Q: The target is a HicB-like antitoxin domain-containing protein from Cyanophyceae.

Target sequence: MQSSISTHFTIETEQELDDRWIAEILEIPGVLVYGSTQQEAIANVQALALRVIADKLEHGEISLGLTSLTFVAV

Starting nanobody, numbered sequentially along its chain: QVQLVESGGGLVQAGGSLRLSCAASGFLISGYIIAWYRQAPGKEREWVAAIFGSESRRKYADSVKGRFTISRDNAKNTVYLQMNSLKPEDTAVYYCYVDEKGLYWGQGTQVTVSA

Predicted starting complex, target first:
């Protein structure tokens, strides 16, 4: 039996003083990225989250089965 | 050209302290999110701490809050992880990480905490 992982991910964004955007996935600790726009930061954090999930699947650390992954920006 | 080199690992007794360094080259650390991860034998790599923002915002995993402190010295282009009150479960290879148009990891530095 492998560990389960969330299938619903919450994206928080914040603009820094230098106008760059930070995006974070709350359900996966450490998944934070910059983007030059809010949309770019959202895209970048989704990409990073998917890479993290892919790595875990390949190493047998989680099992997703046939399901969906949902990202909700707040 | 992006390179991260960790150092400062070693063997220490429980309750002891170590300070890890992550020397960066090829980019300026002040412009990025720099994180520490660790991986113990047989376990998945887990996030430990991150430092970012113009005001050195810091985030920590619950398991290390109050014991570990992440900091940076922009003049030396180096990020630090001060590890206090070390426990045997902190034993792991510690990796420095940055996302700079690609995912870059250092080679890792071994931390071993004996009972």
């Amino acid at each position: 039996m492998q560990s389960s992982i969330s299938t619903h991910f919450t994206i928080e964004t914040e603009q820094e003083l230098d106008d760059r955007w930070i995006a974070e996935i709350l359900e996966i600790p450490g998944v934070l990225v910059y983007g030059s726009t809010q949309q770019e930061a959202i895209a970048n954090v989704q990409a990073l989250a998917l890479r993290v999930i892919a790595d875990k699947l390949e190493h047998g650390e989680i099992s997703l089965g046939l399901t969906s992954l949902t990202f909700v920006a707040v | 050209q992006v390179q991260l080199v960790e150092s400062g690992g070693g063997l220490v007794q429980a309750g002891g302290s170590l300070r890890l360094s992550c020397a960066a080259s090829g980019f300026l650390i002040s412009g990025y999110i720099i994180a520490w991860y660790r991986q113990a034998p047989g376990k998945e790599r887990e996030w430990v701490a991150a430092i970012f923002g113009s005001e050195s915002r810091r985030k920590y995993a619950d398991s290390v809050k109050g014991r570990f402190t992440i900091s940076r010295d922009n003049a030396k282009n180096t990020v630090y992880l001060q590890m206090n009150s070390l426990k045997p479960e902190d034993t792991a290879v510690y990796y420095c990480y940055v996302d700079e148009k690609g995912l870059y990891w250092g080679q890792g530095t071994q931390v071993t905490v004996s009972a």

A: All structures and binding effects here are computed predictions, untested by experiment.

Q: Should I prioritize G31D with L103M when choosing which binders to make?

A: Yes, predicted binding rises, and this candidate becomes the parent. In CDR1, D31 keeps glycine's backbone hydrogen bond to target R20. In CDR3, L103 rests against target R51, whereas the more flexible methionine lightly brushes L48, R51 and V52. An acid near R20 may also help, but neither mutation is tested alone.

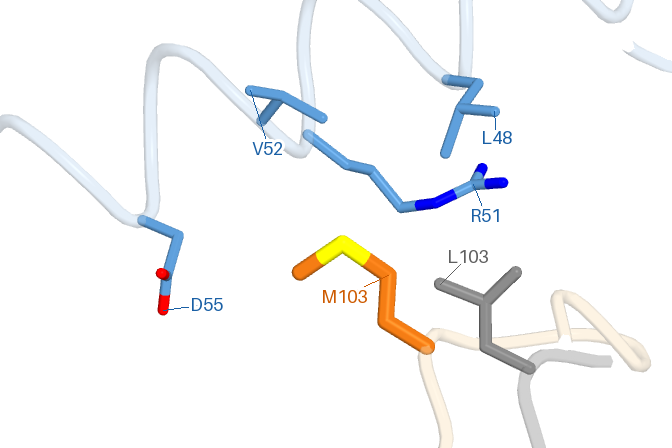
L103M is shown with the old side chain in gray, the new one in orange, and target L48, R51, V52 and D55 in blue. Dashes in these pictures mark polar contacts in a single prediction; only those that persist from model to model count as bonds in the text.

Q: Say we engineer in Y32N, I33W, F52Y and G53R. Gain, loss, or no real change?

A: A large predicted loss. In the parent, I33 and F52 cover target I22 and L32, while Y32 grazes target Y34 and G53 makes a backbone hydrogen bond to it. The candidate cannot be placed reliably, so its contacts are unknown. Crowding by the larger side chains is one possibility.

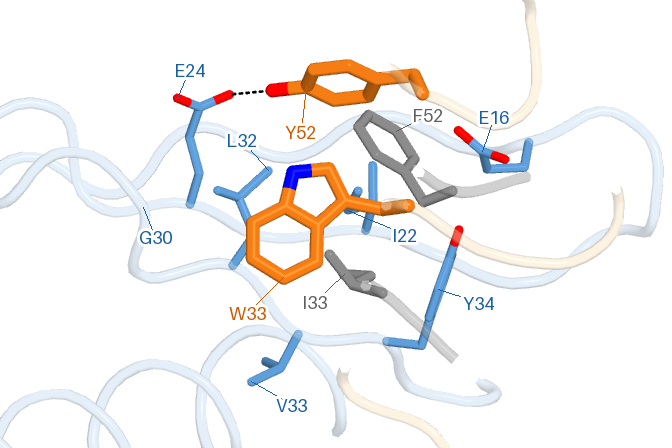
I33W and F52Y are shown with target I22, L32, V33 and Y34.

Q: Up, down, or flat: how does Y32E with G53N affect binding?

A: Down, in the prediction. Binder position 32 still only grazes target Y34. N53 keeps the backbone bond, lies against target R20 and Y34, and adds a hydrogen bond to D18. These extra contacts do not explain the decline, though glycine may allow a backbone shape that asparagine strains.

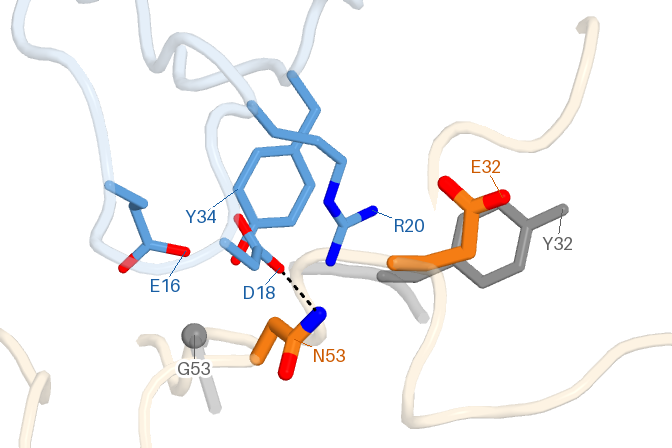
G53N and Y32E appear with target E16, D18, R20 and Y34.

Q: Is E55W with K59H worth prioritizing?

A: No, predicted binding falls sharply, and no dependable bound structure emerges. The parent's E55 touches target L17, and its K59 forms a salt bridge with target E24 while contacting L32. Histidine is shorter and mostly neutral, so it probably cannot replace that bridge, but the bulky tryptophan could also be responsible.

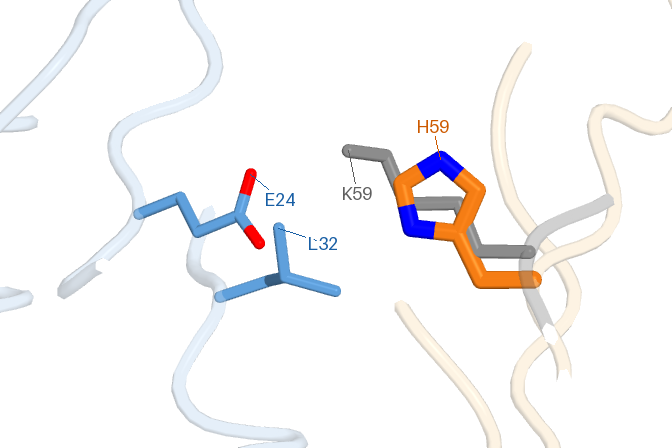
K59H is shown with target E24 and L32.

Q: Suppose we introduce R57I and Y97E. Gain, loss, or no real change?

A: A modeled loss. Binder R57 forms salt bridges with target E14 and E16, which isoleucine trades for packing against E14 and I22. E97 gives up tyrosine's light touch on target L48. Binder S54 gains a backbone hydrogen bond to target E16, apparently too little to compensate.

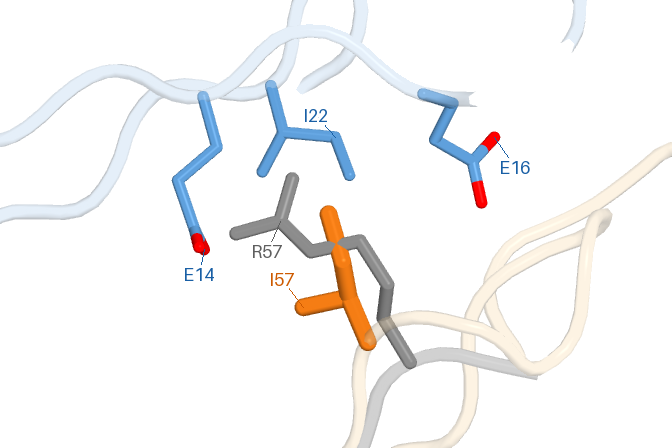
R57I is shown with target E14, E16 and I22, with the old binder overlaid on the new pose.

Q: Does G53S with R57K send binding up, down, or leave it flat?

A: Down, as modeled. S53 keeps the backbone bond to target Y34 and adds a hydrogen bond to R20. K57 bridges to target E14 but not E16, and binder E55 loses target L17. Arginine's broad charged tip may span the acids better than lysine's does.

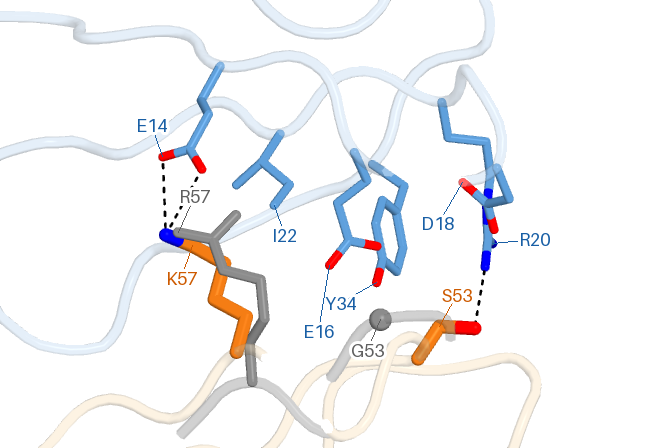
G53S and R57K appear with target E14, E16, R20, I22 and Y34.

Q: Should I prioritize F52I with E100L?

A: No, binding is expected to fall. I52 contacts target I22 and L32 as phenylalanine does, and binder position 100 has no lasting contact either way. The salt bridge from framework E44 to target K56 disappears, but the local contacts do not show why.

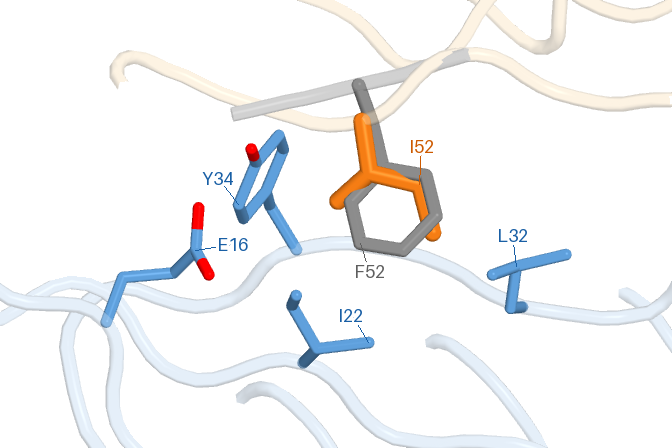
F52I is shown with target E16, I22, L32 and Y34.

Q: Say we combine D31N, Y32N, F52G and M103F. Gain, loss, or no real change?

A: A large computed loss, with no trustworthy placement on the target. Glycine removes the ring that covers target I22 and L32, a plausible cost. The other mutations change residues that meet target R20, Y34 and the helix around R51, so the cause stays unresolved.

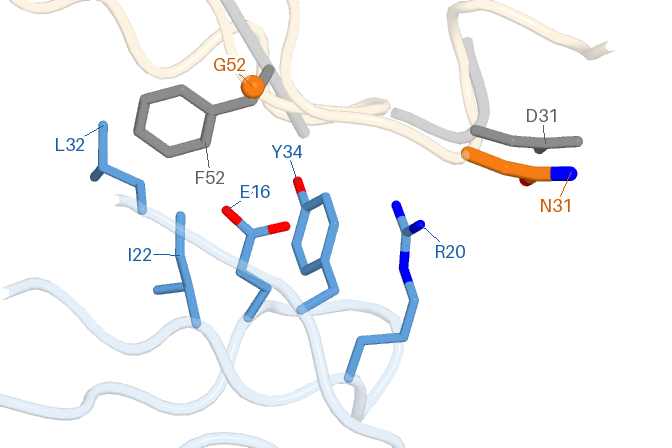
F52G and D31N appear with target R20, I22, L32 and Y34.

Q: Up, down, or flat for S30T with G53T?

A: Down, by prediction. T53 adds hydrogen bonds and packing with target R20 and Y34. However, T30 loses serine's faint contact with R20, binder D31 loses its backbone bond to that arginine, and binder E55 leaves target L17. A side chain at 53 may make its contacts at its neighbors' expense.

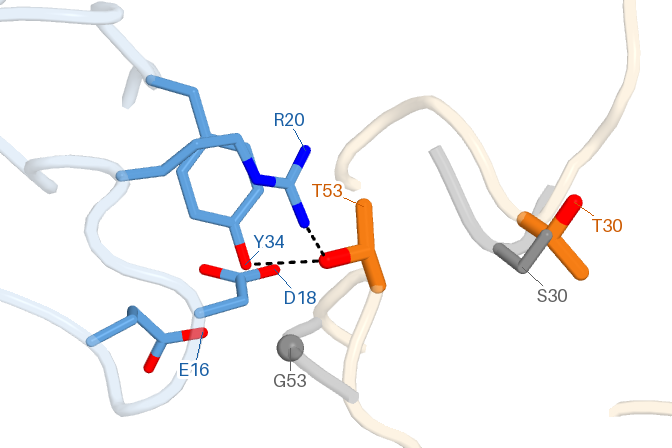
G53T and S30T are shown with target E16, D18, R20 and Y34.

Q: Would you prioritize D31W with I33Y?

A: No, modeled binding falls. W31 retains the backbone bond to target R20 and also leans against it. Y33 hydrogen-bonds to the backbone of target G30 and still contacts L32, but abandons isoleucine's contacts with I22, V33 and Y34. A compact, branched side chain seems to fit these strands better.

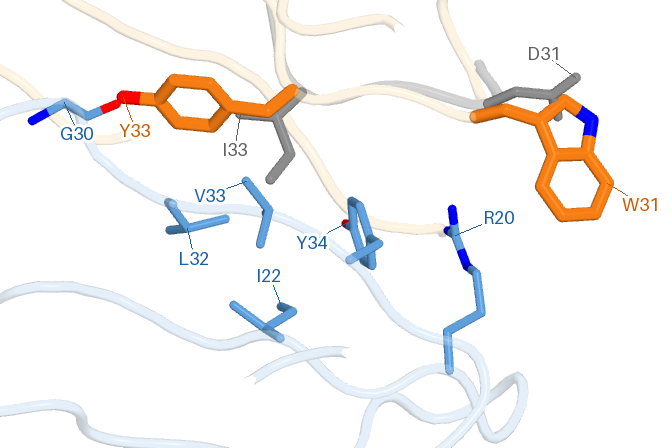
I33Y and D31W appear with target R20, I22, G30, L32, V33 and Y34.

Q: Say we build in I34M, F52L, E100R and G102A. Gain, loss, or no real change?

A: No real change is predicted, so the parent stays. L52 keeps target I22 but loses L32, and A102 newly grazes target R51. Binder positions 34 and 100 make no stable contact before or after. Leucine appears tolerable at 52, at least in this combination.

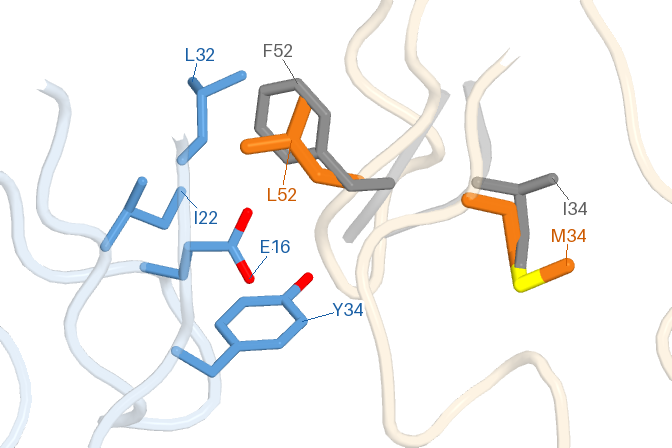
F52L and I34M are shown with target E16, I22, L32 and Y34.

Q: Up, down, or flat: what do D31T and G53R do?

A: Down, in the model. R53 keeps the backbone bond to target Y34 and gains a salt bridge with D18, but brings its positive charge close to R20. T31 loses the backbone bond to R20, and binder E55 loses target L17. These costs may outweigh the new bridge.

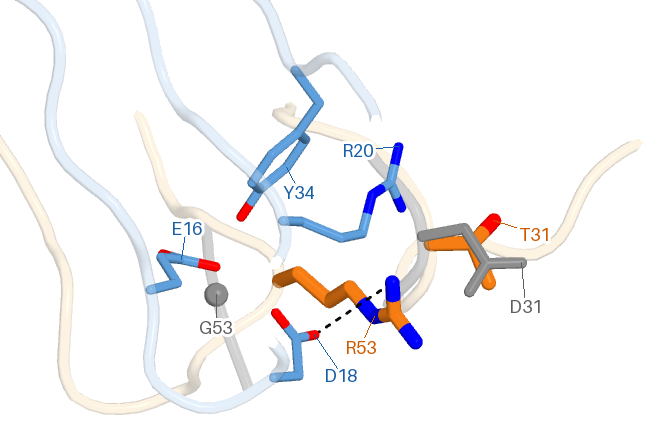
G53R and D31T appear with target E16, D18, R20 and Y34.

Q: Should I prioritize a candidate carrying Y32W, S54P, Y97F and D99Y?

A: Yes, predicted binding rises greatly, and this is the new parent. Y99 exchanges aspartate's salt bridge with target R51 for packing against V33, L48 and R51, plausibly burying nonpolar surface between strand and helix. P54 settles against target D18, which serine only skims. W32 lightly touches target R20 as well as Y34, and F97 remains marginal at L48. The credit belongs to the set.

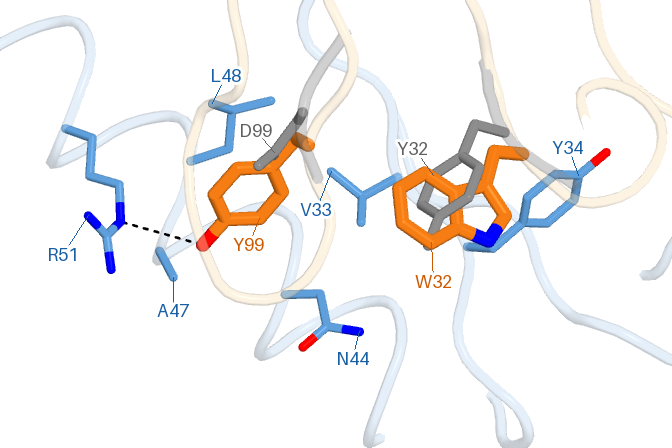
D99Y and Y32W are shown with target V33, Y34, L48 and R51.

Q: Suppose we add L28T and F52Y. Gain, loss, or no real change?

A: No real change in computed binding, and the parent is retained. Binder position 28 makes no persistent contact with either residue. Y52 loses target Y34 but still covers I22 and L32, suggesting that the ring does the useful work and the hydroxyl adds little.

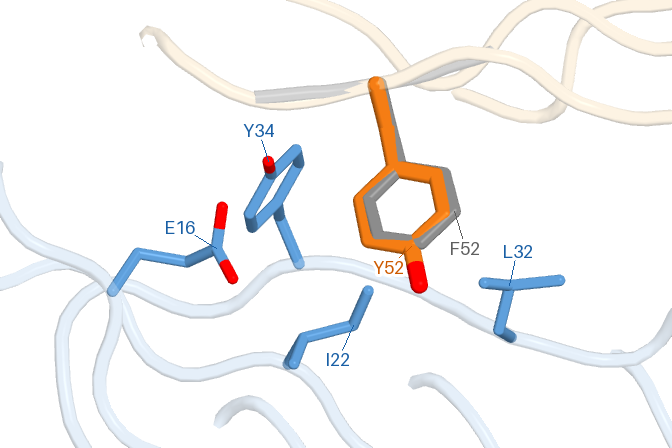
F52Y appears with target E16, I22, L32 and Y34.

Q: Is binding up, down, or flat with G53K and K59Q?

A: Far down, by prediction. K53 pairs with target D18 but sits near the like charge of R20. Neutral Q59 loses the salt bridge to target E24 and merely brushes L32. Binder I33, P54 and E55 also lose their contacts with target I22, D18 and L17, respectively. New contacts elsewhere, including a hydrogen bond from binder Y37 to the backbone of target G30, apparently cannot make up the difference.

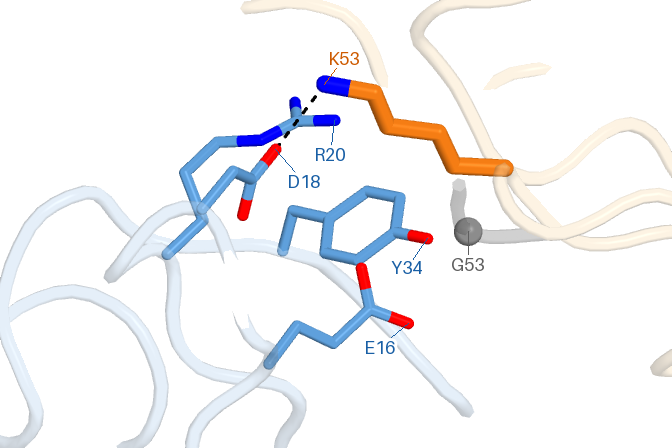
G53K is shown with target E16, D18, R20 and Y34.

Q: Does the combination of F52R, F97W, Y99L and G102N deserve priority?

A: No, expected binding drops steeply. R52 preserves phenylalanine's packing and adds salt bridges to target E14 and E16, while W97 still skims L48. L99 holds target V33 and L48, but both it and N102 lose touch with R51. That loss may matter, as may placing a charge over a hydrophobic patch.

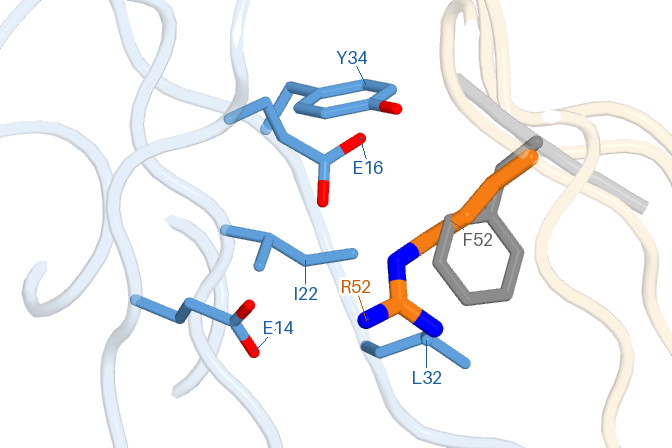
F52R appears with target E14, E16, I22, L32 and Y34.

Q: Say we engineer in D31I and Y99D. Gain, loss, or no real change?

A: A predicted loss. I31 keeps the backbone bond to target R20. D99 restores the salt bridge with target R51 and contacts L48, but no longer reaches V33. This supports the value of tyrosine's broad ring, although D31I may contribute to the decline.

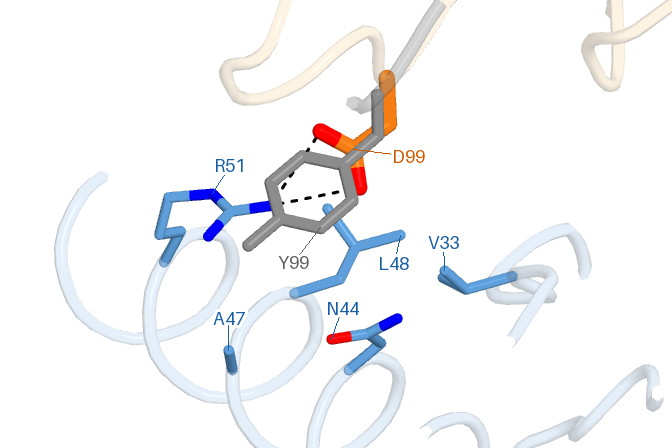
Y99D is shown with target V33, N44, A47, L48 and R51.

Q: Up, down, or flat for I33F with F97I?

A: Sharply down, as modeled. F33 keeps target I22, L32 and Y34 but loses V33, and I97 loses the slight contact with L48. Binder Y99 also comes away from target V33 and R51. Binder R45 gains a salt bridge to target E61 and binder M103 packs against V52, so the interface may be shifting to a poorer fit.

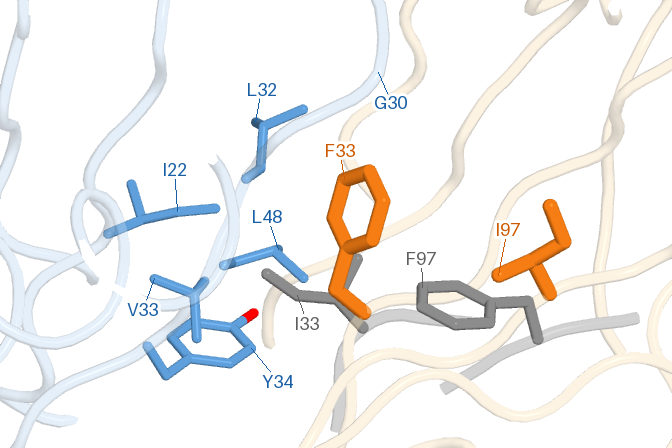
I33F and F97I appear with target I22, L32, V33, Y34 and L48.

Q: Should I prioritize E100M with G102A?

A: Yes, predicted binding rises, and both mutations carry forward. M100, like glutamate, has no stable target contact, and A102 grazes target R51 as glycine does. Between them, binder K101 gains a backbone hydrogen bond to R51, suggesting an indirect effect on the shape of CDR3. G102A also appears in an earlier candidate with no net effect, so it cannot take the credit alone.

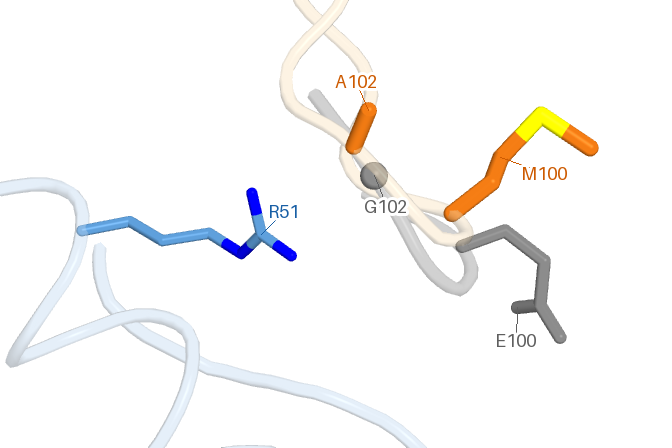
G102A and E100M are shown with target R51.

Q: Which design comes out best overall?

A: That candidate, which is predicted to bind far better than the start, with a confidently modeled interface. It carries G31D, Y32W, S54P, Y97F, D99Y, E100M, G102A and L103M.

Final sequence: QVQLVESGGGLVQAGGSLRLSCAASGFLISDWIIAWYRQAPGKEREWVAAIFGPESRRKYADSVKGRFTISRDNAKNTVYLQMNSLKPEDTAVYYCFVYMKAMYWGQGTQVTVSA

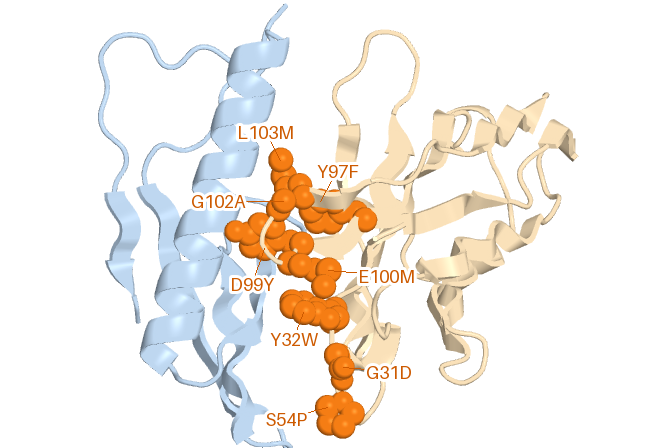
The whole final complex shows the target in pale blue and the binder in pale orange, with side chains that differ from the start as orange spheres.

Q: What does this target want from a binder?

A: The predictions favor a hydrophobic center with matched charges around it. Binder I33 and F52 cover the target strands around I22, L32 and Y34. Position 33 seems to need a compact side chain, while 52 accepts tyrosine or leucine in the combinations tried. At binder position 99, tyrosine spans target V33, L48 and R51 and hydrogen-bonds to R51, with M103 and the K101 backbone engaging the same helix.

Around that center, the models favor keeping binder R57 opposite target E14 and E16, and binder K59 opposite E24. Binder D31 and G53 make backbone bonds to target R20 and Y34, and P54 rests on D18. Framework W47 covers target P29 and G30, and framework E44 pairs with target K56.

The predictions argue against aromatic rings at binder position 33, replacing G53, glycine or arginine at 52, and weakening the salt bridges from 57 and 59. Each of these lessons is inferred from mutations made in combination. Added hydrogen bonds and salt bridges repeatedly accompany weaker predicted binding, so a new contact should be weighed against what it displaces.